The binder covers a stretch of β-strand on its target, a VOC domain-containing protein, together with a neighboring patch of aromatic side chains and loops.

Target sequence: MNKSPELEKSTAAHGQFTNHGIPQGLTSLTPFLAIPRAAEAIAFYEDIFGARTVAVTEFAGVVAHAELDFGQGHLQMGEPNPDYHLVPAPEGDADCYSIALYCSDVDAVVDRAVKAGATVREPVTNFVSGDRFASIRDPFGVRWSIMTRVEDISEGESAARVAGWAAAQG

Starting sequence of the 63-residue minibinder: SKRYITIEDEMEELVEKYLNKDLSDEELLEKVKEELNKRVGFFVFISEKQLEKLFKKVLRELR

Predicted starting complex, target first:
Amino acid sequence: MNKSPELEKSTAAHGQFTNHGIPQGLTSLTPFLAIPRAAEAIAFYEDIFGARTVAVTEFAGVVAHAELDFGQGHLQMGEPNPDYHLVPAPEGDADCYSIALYCSDVDAVVDRAVKAGATVREPVTNFVSGDRFASIRDPFGVRWSIMTRVEDISEGESAARVAGWAAAQG
Amino acid sequence: SKRYITIEDEMEELVEKYLNKDLSDEELLEKVKEELNKRVGFFVFISEKQLEKLFKKVLRELR
């Protein structure tokens, strides 16, 4: 008696809809964040970061899972769930991660974010990498590094500038 | 346009679909879990305990 062909597939697909095991439109990494007041957070990310909601799964009156498209990457998120040990960001200024977001206008994004309740951790400024950068904490506790590349330089040159800057620090 | 799913609605639909298929409550639960997983995928973090509680509630309401 033959087993189902689906149960025996183990080789990465590649073709019109799949790039060596990675579905077209996805990347190798997609974070999932446990975010309180997830429905409000989705609206914030749509309004402030221009994210587009791809899918929402609701359970027990809250967003259990949502997928947001940022153009060149996705974020997944949902309400904290103690049964899966998924907890919100810690209170205060301590974090174990930060999400980096490149956008076309960091000044506009930070201004909108602050007006919507985010706090500024590091004000917008230019760095030797060719990036204009800020750090914020959104109203849901998530820490973001928000950047716009403002000099058209190679990643090799950007990295060399940062290395030179780091070596010069006393 | 976005895809929107409510687990409670999916559970009701699936229990109703398979209720009269001569399945025990345990067999019905396993069938519904199998079908639900096809609809929502495995990145939706809903525990077995939560699903069983919802299943029992829905089953009670449809009987």
């Amino acid at each position: 008696m033959n087993k189902s062909p689906e149960l025996e597939k183990s080789t990465a697909a590649h073709g019109q809809f799949t790039n060596h095991g990675i579905p077209q439109g996805l990347t190798s990494l997609t974070p999932f964040l446990a975010i309180p007041r997830a429905a409000e957070a989705i609206a914030f990310y749509e309004d402030i970061f221009g994210a587009r909601t791809v899918a929402v799964t609701e359970f027990a009156g809250v967003v259990a899972h949502a997928e947001l498209d940022f153009g060149q990457g996705h974020l997944q998120m949902g309400e904290p769930n103690p049964d899966y040990h998924l907890v919100p960001a810690p209170e205060g200024d301590a974090d174990c991660y930060s999400i980096a977001l490149y956008c076309s206008d960091v000044d506009a994004v930070v201004d909108r974010a602050v007006k919507a309740g985010a706090t500024v951790r590091e004000p917008v400024t230019n760095f030797v990498s060719g990036d204009r950068f800020a750090s914020i904490r959104d109203p849901f506790g998530v820490r973001w590094s928000i950047m716009t590349r403002v000099e058209d330089i190679s990643e090799g040159e950007s990295a060399a500038r940062v290395a030179g800057w780091a070596a010069a620090q006393g | 346009s976005k895809r929107y799913i409510t687990i409670e609605d999916e559970m009701e639909e699936l229990v109703e679909k398979y209720l009269n298929k001569d399945l025990s409550d345990e067999e019905l639960l396993e069938k519904v879990k199998e079908e639900l997983n096809k609809r929502v995928g495995f990145f939706v973090f809903i525990s077995e305990k939560q699903l069983e509680k919802l299943f029992k509630k829905v089953l009670r309401e449809l009987r």

The binder's first strand pairs with target V54, V56 and E58, and its first and third helices meet target F59. A binder loop, around positions 44 to 47, reaches target F32, H65, N81, D83, Y84 and L86.

All structures and outcomes here come from computation, and none from experiment. Each design makes swaps in the template, the best binder so far, and is compared with it.

## Design 1: position 4

When Y to K at position 4 is introduced, predicted binding is essentially unchanged. In the binder's strand, Y4 lies against target V56 and E58 and hydrogen-bonds to E58. Lysine gives up V56 but forms a salt bridge with E58, plausibly an even trade. The template stays.

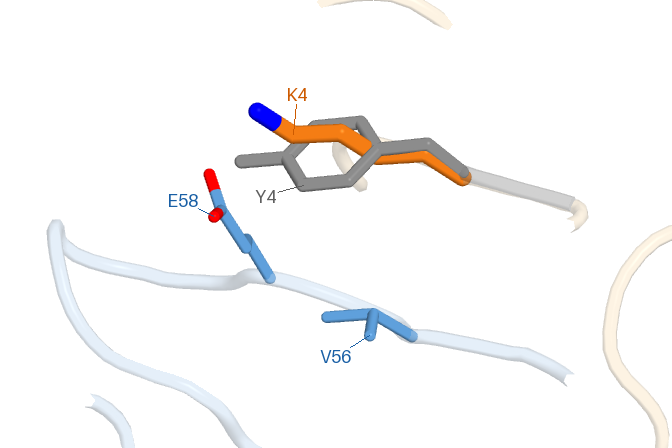
Y to K at position 4 beside target V56 and E58, with the old side chain gray, the new one orange and target residues blue. These views use one predicted model apiece and draw its polar contacts as dashes; only those that persist from model to model count as bonds in the text.

## Design 2: positions 3, 8 and 45

Predicted affinity decreases following R to E at position 3, E to R at position 8 and F to L at position 45. Binder E3 keeps its backbone pairing but leaves target A55, and R8 loses target F59 and A60. In the loop, the smaller L45 still touches target Y84 but no longer reaches F32 or L86. Any of these losses may contribute, and the swaps are dropped.

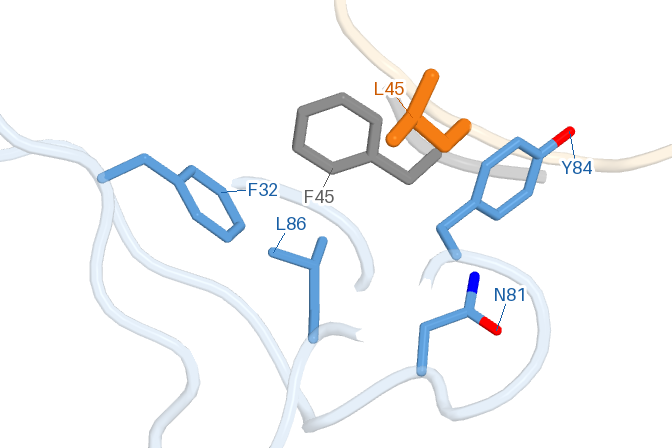
F to L at position 45, with target F32, N81, Y84 and L86.

## Design 3: positions 2, 7 and 45

The variant with K to F at position 2, I to F at position 7 and F to D at position 45 has lower predicted affinity. Binder F2 spreads along target T53 to V56, and F7 keeps the isoleucine's contacts. D45 loses target F32, while binder S47 loses its hydrogen bond to target D83. A carboxylate among nonpolar side chains is a likely cost, though not an isolated one. The template stays.

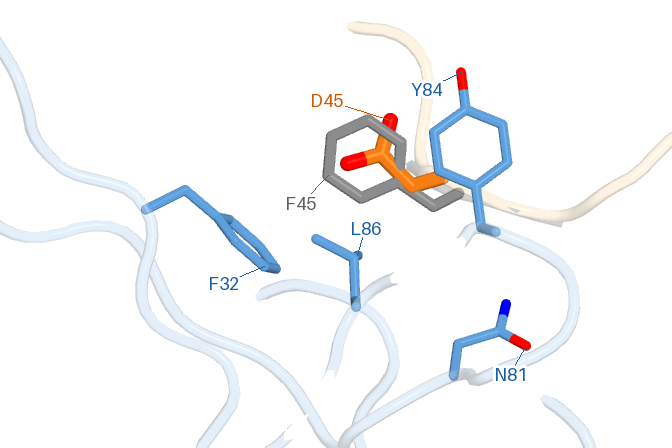
F to D at position 45, with target F32, N81, Y84 and L86.

## Design 4: position 8

With E to R at position 8 alone, the binder is predicted to bind about as strongly as the template. E8, in the first helix, rests on target F59 and hydrogen-bonds to the backbone of A60; arginine holds neither contact. New contacts may compensate: binder F43 with target H65, Q50 with N81, and L54 with F59. The swap is not kept, but it seems unlikely to explain design 2 by itself.

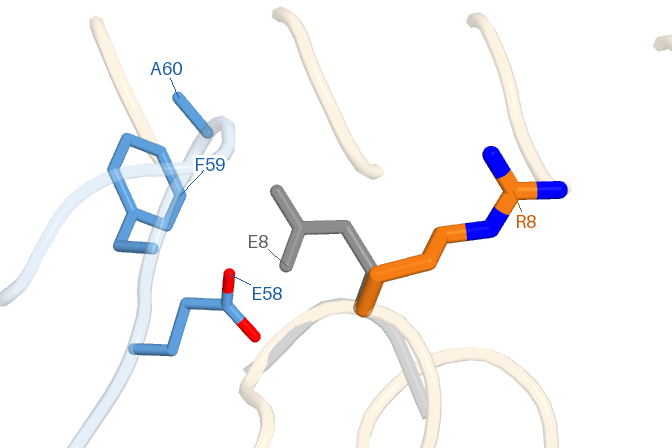
E to R at position 8, with target E58, F59 and A60.

## Design 5: positions 4, 5 and 43

For Y to K at position 4, I to V at position 5 and F to G at position 43, the computed verdict on binding is neutral. Binder K4 again forms a salt bridge with target E58. Position 5 pairs with target V56 and E58 through its backbone, which valine does equally well. Loop position 43 only grazes target H65, before and after. None is carried forward.

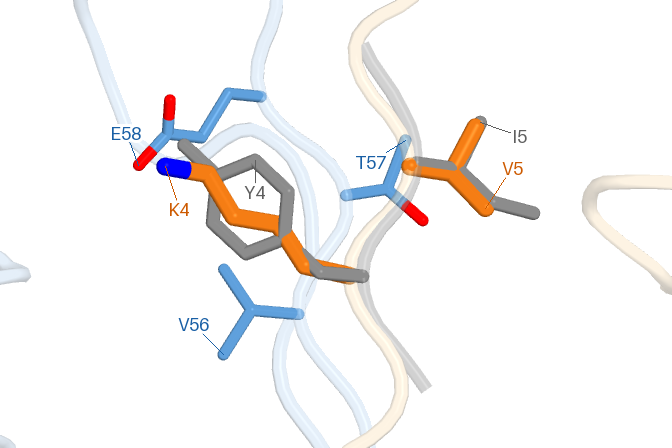
I to V at position 5 and Y to K at position 4, with target V56, T57 and E58.

## Design 6: position 44

If the binder acquires V to I at position 44, the complex is expected to be about as stable as before. V44 sits against target T57 and H65, yet the larger isoleucine only brushes them. Binder F45 picks up H65, while S47 loses its bond to target D83. The extra carbon seems to shuffle the loop's contacts without net benefit, so valine stays.

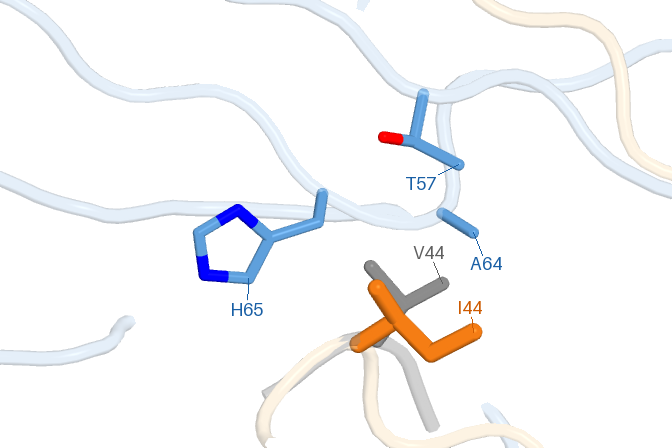
V to I at position 44, with target T57, A64 and H65.

## Design 7: positions 2, 3 and 54

Introducing K to R at position 2, R to L at position 3 and L to Y at position 54 leaves predicted binding much the same. Binder R2 lets go of target T53. L3 keeps target A55 and the backbone bond to V56, but not that to V54. Binder position 54, in the third helix, loses a marginal contact with target F59. These contacts appear peripheral, and the template stays.

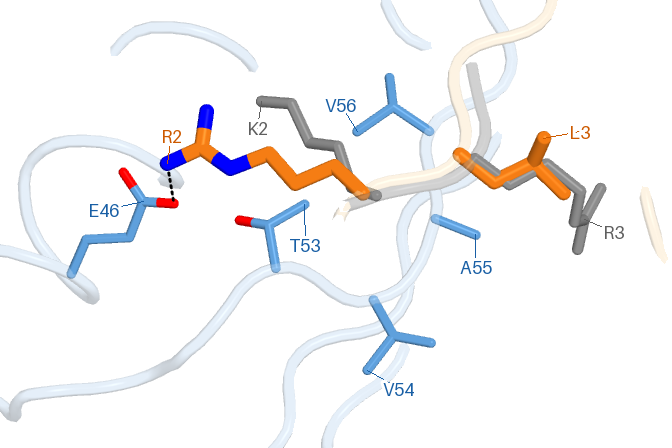
R to L at position 3 and K to R at position 2, with target E46, T53, V54, A55 and V56.

## Design 8: position 8

Following E to I at position 8, computed affinity falls. Like arginine, isoleucine loses target F59 and A60, while binder Q50 and L54 gain contacts. Since arginine is tolerated, the lost contacts cannot be the whole explanation. A β-branched, nonpolar residue may suit this helix position less well than a long polar one. E8 is retained.

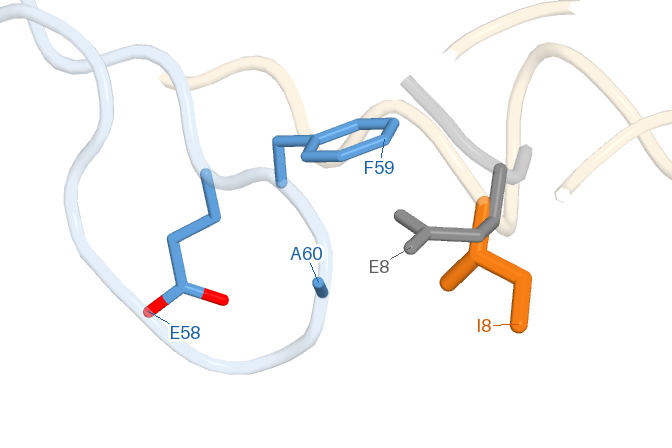
E to I at position 8, with target E58, F59 and A60.

## Design 9: positions 7, 8 and 50

The variant with I to G at position 7, E to D at position 8 and Q to N at position 50 has far lower predicted affinity. The model cannot place it on the target with confidence, so its contacts are unknown. All three original binder residues lean on target F59, and shortening them together may strip that ring of its partners. The template stays.

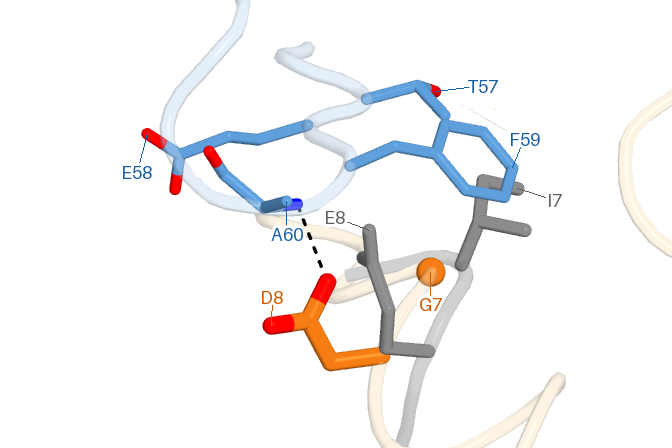
E to D at position 8 and I to G at position 7, with target T57, E58, F59 and A60.

## Design 10: positions 6, 45 and 47

With T to V at position 6, F to P at position 45 and S to A at position 47, the binder is predicted to bind more strongly than the template. V6, in the strand, settles against target E58, which threonine hardly reached. P45 keeps target F32, Y84, L86 and the backbone bond to N81, and adds H65. A47 trades a hydrogen bond to target D83 for packing. Binder K49 gains a salt bridge with D83, and Q50 a hydrogen bond to N81.

Proline is nonpolar and restricts the backbone, so it may hold the loop in a shape that fits, but the credit belongs to the swaps as a group. This becomes the template.

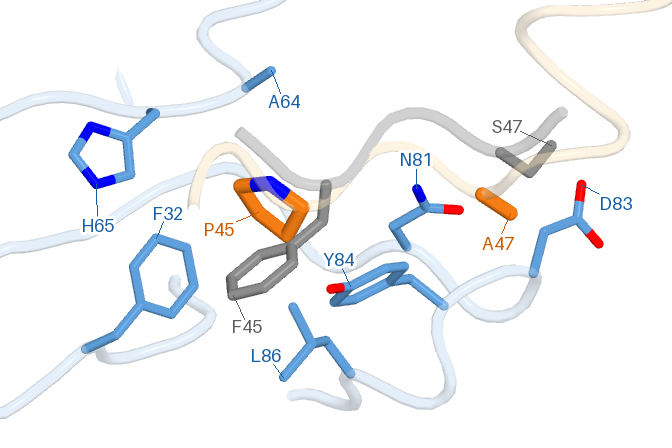
F to P at position 45 and S to A at position 47, with target F32, A64, H65, N81, D83, Y84 and L86.

## Design 11: positions 3, 7 and 50

For R to M at position 3, I to V at position 7 and Q to Y at position 50, the predicted effect on binding is unfavorable. Binder M3 loses target V54 and A55, and the shorter V7 loses T57. Y50 hydrogen-bonds to target D83 in place of N81. Binder P45 also slips off target F32, and A47 and K49 no longer pack against D83. Both strand and loop seem to loosen, and the swaps are dropped.

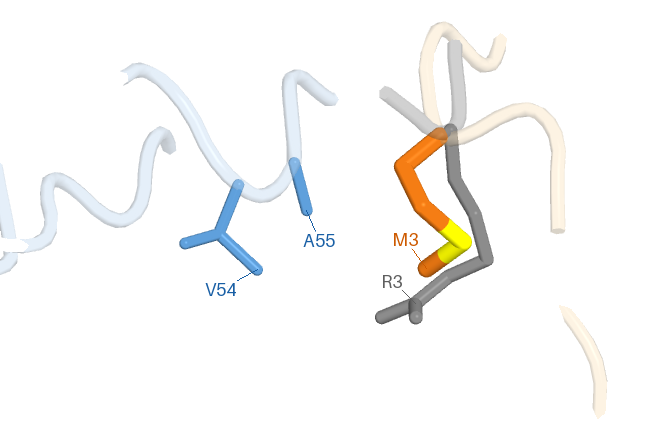
R to M at position 3, with target V54 and A55.

## Design 12: positions 7, 8 and 50

Given I to F at position 7, E to Y at position 8 and Q to F at position 50, the modelled complex is about as stable as before. The binder shifts: F7 has no lasting contact, Y8 only skims target A60, and the backbone bond to target V54 passes from binder R3 to K2. F50 lies against target F59, V62, A64, E79 and N81, perhaps offsetting those losses. The template stays.

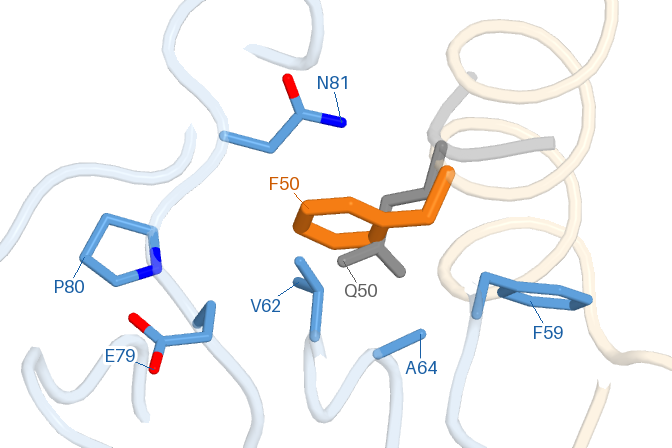
Q to F at position 50, with the old binder laid onto the new pose, beside target F59, V62, A64, E79, P80 and N81.

## Design 13: positions 3, 45 and 50

When R to P at position 3, P to D at position 45 and Q to E at position 50 are introduced, predicted binding is greatly weakened. Binder P3, lacking a backbone NH, loses the bond to target V54. D45 keeps only target Y84, E50 keeps only F59, and binder K49 loses its salt bridge to target D83. New negative charges near D83 and a nonpolar patch plausibly add to the disrupted pairing. None is kept.

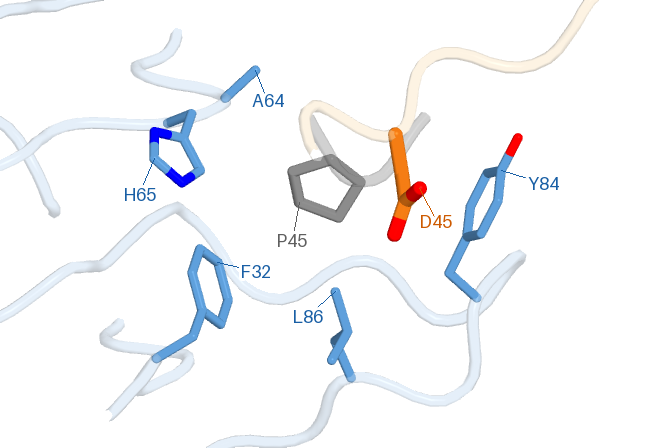
P to D at position 45, with target F32, A64, H65, Y84 and L86.

## Design 14: positions 2, 3 and 4

Predicted affinity holds steady following K to E at position 2, R to Q at position 3 and Y to M at position 4. Binder E2 and Q3 preserve the old contacts despite the change in charge. M4 covers target V56 and E58 without the hydrogen bond. Binder K49 parts from target D83, suggesting that this salt bridge is dispensable. The template stays.

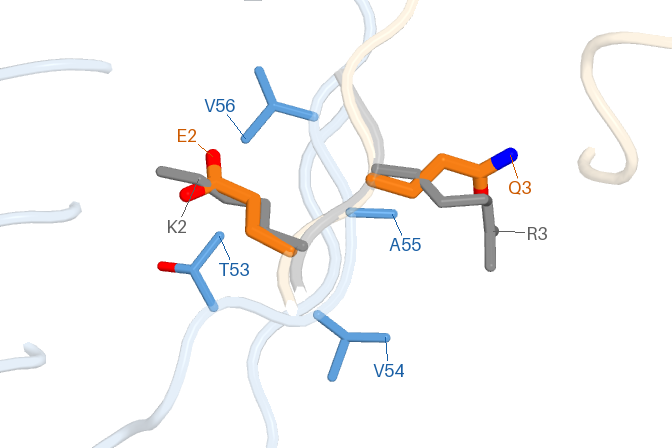
R to Q at position 3 and K to E at position 2, with target T53, V54, A55 and V56.

## Design 15: position 4

The variant with Y to F at position 4 has sharply lower predicted affinity, and no reliable binding arrangement emerges. The swap removes only the hydroxyl that bonds to target E58. Yet methionine also lacks that bond and is tolerated in design 14, so the known contacts do not explain a drop this large. Y4 is retained.

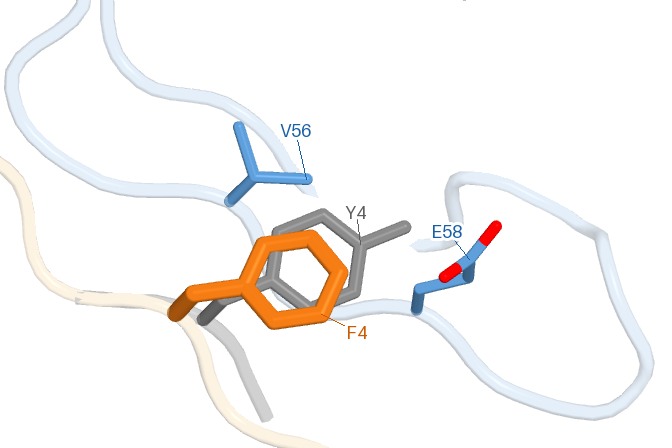
Y to F at position 4, with target V56 and E58.

## Design 16: position 43

With F to G at position 43 alone, the binder is predicted to bind more strongly than the template. In this template F43 rests on target H65. Glycine scarcely touches it, but binder P45 gains target A64. Removing the ring, or freeing the backbone, may let the loop seat more closely. The same swap is part of the neutral design 5, so its benefit may depend on the surrounding sequence. This becomes the template.

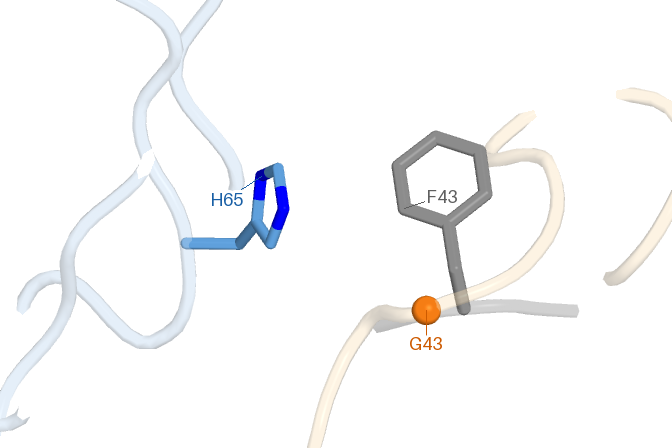
F to G at position 43, with target H65.

## Design 17: position 4

For Y to K at position 4, now in the updated template, the computed verdict on binding is neutral. Lysine again exchanges target V56 for a salt bridge with E58, and binder V6 loses its contact with E58. Gains and losses appear to cancel, and Y4 stays.

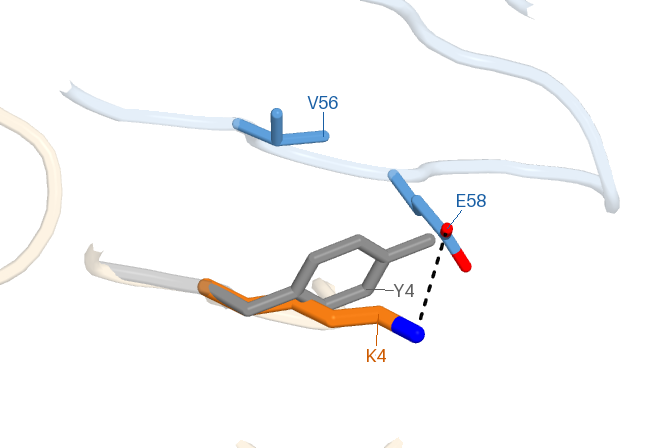
Y to K at position 4, with target V56 and E58.

## What this target wants

The best binder is design 16, predicted to bind far better than the start, with a confidently modelled interface. It carries T to V at position 6, F to G at position 43, F to P at position 45 and S to A at position 47.

Final sequence: SKRYIVIEDEMEELVEKYLNKDLSDEELLEKVKEELNKRVGFGVPIAEKQLEKLFKKVLRELR

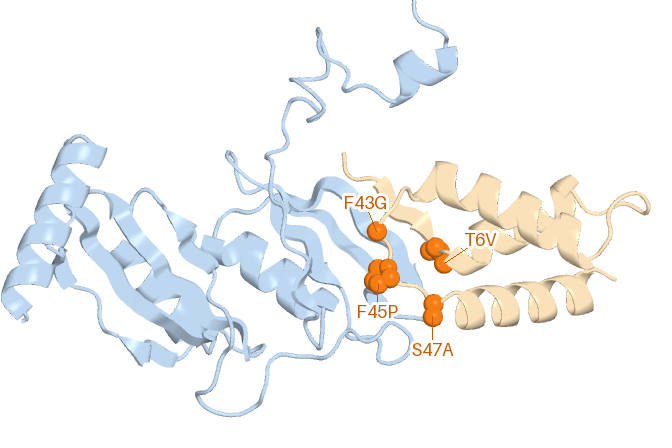
The whole final complex, with the target pale blue, the binder pale orange and the side chains that differ from the start as orange spheres.

The predictions favor a binder strand whose backbone, at positions 3, 5 and 7, pairs with target V54, V56 and E58. Side chains at binder positions 2 and 3 can vary considerably, though proline at 3 is best avoided. Position 4 accepts tyrosine, lysine or methionine, but not phenylalanine.

Around target F59, the predictions favor keeping binder I7, E8, I46 and Q50, with Q50 also hydrogen-bonding to target N81 and D83. Avoid isoleucine at position 8, and avoid shortening positions 7, 8 and 50 together.

In the binder's loop, they favor glycine at 43, valine at 44 and proline at 45, the last supported only in combination with V6 and A47. Position 45 appears to need a nonpolar residue that reaches target F32 as well as Y84 and L86. Every design with leucine or aspartate there is predicted to bind more weakly, although each carries other swaps too.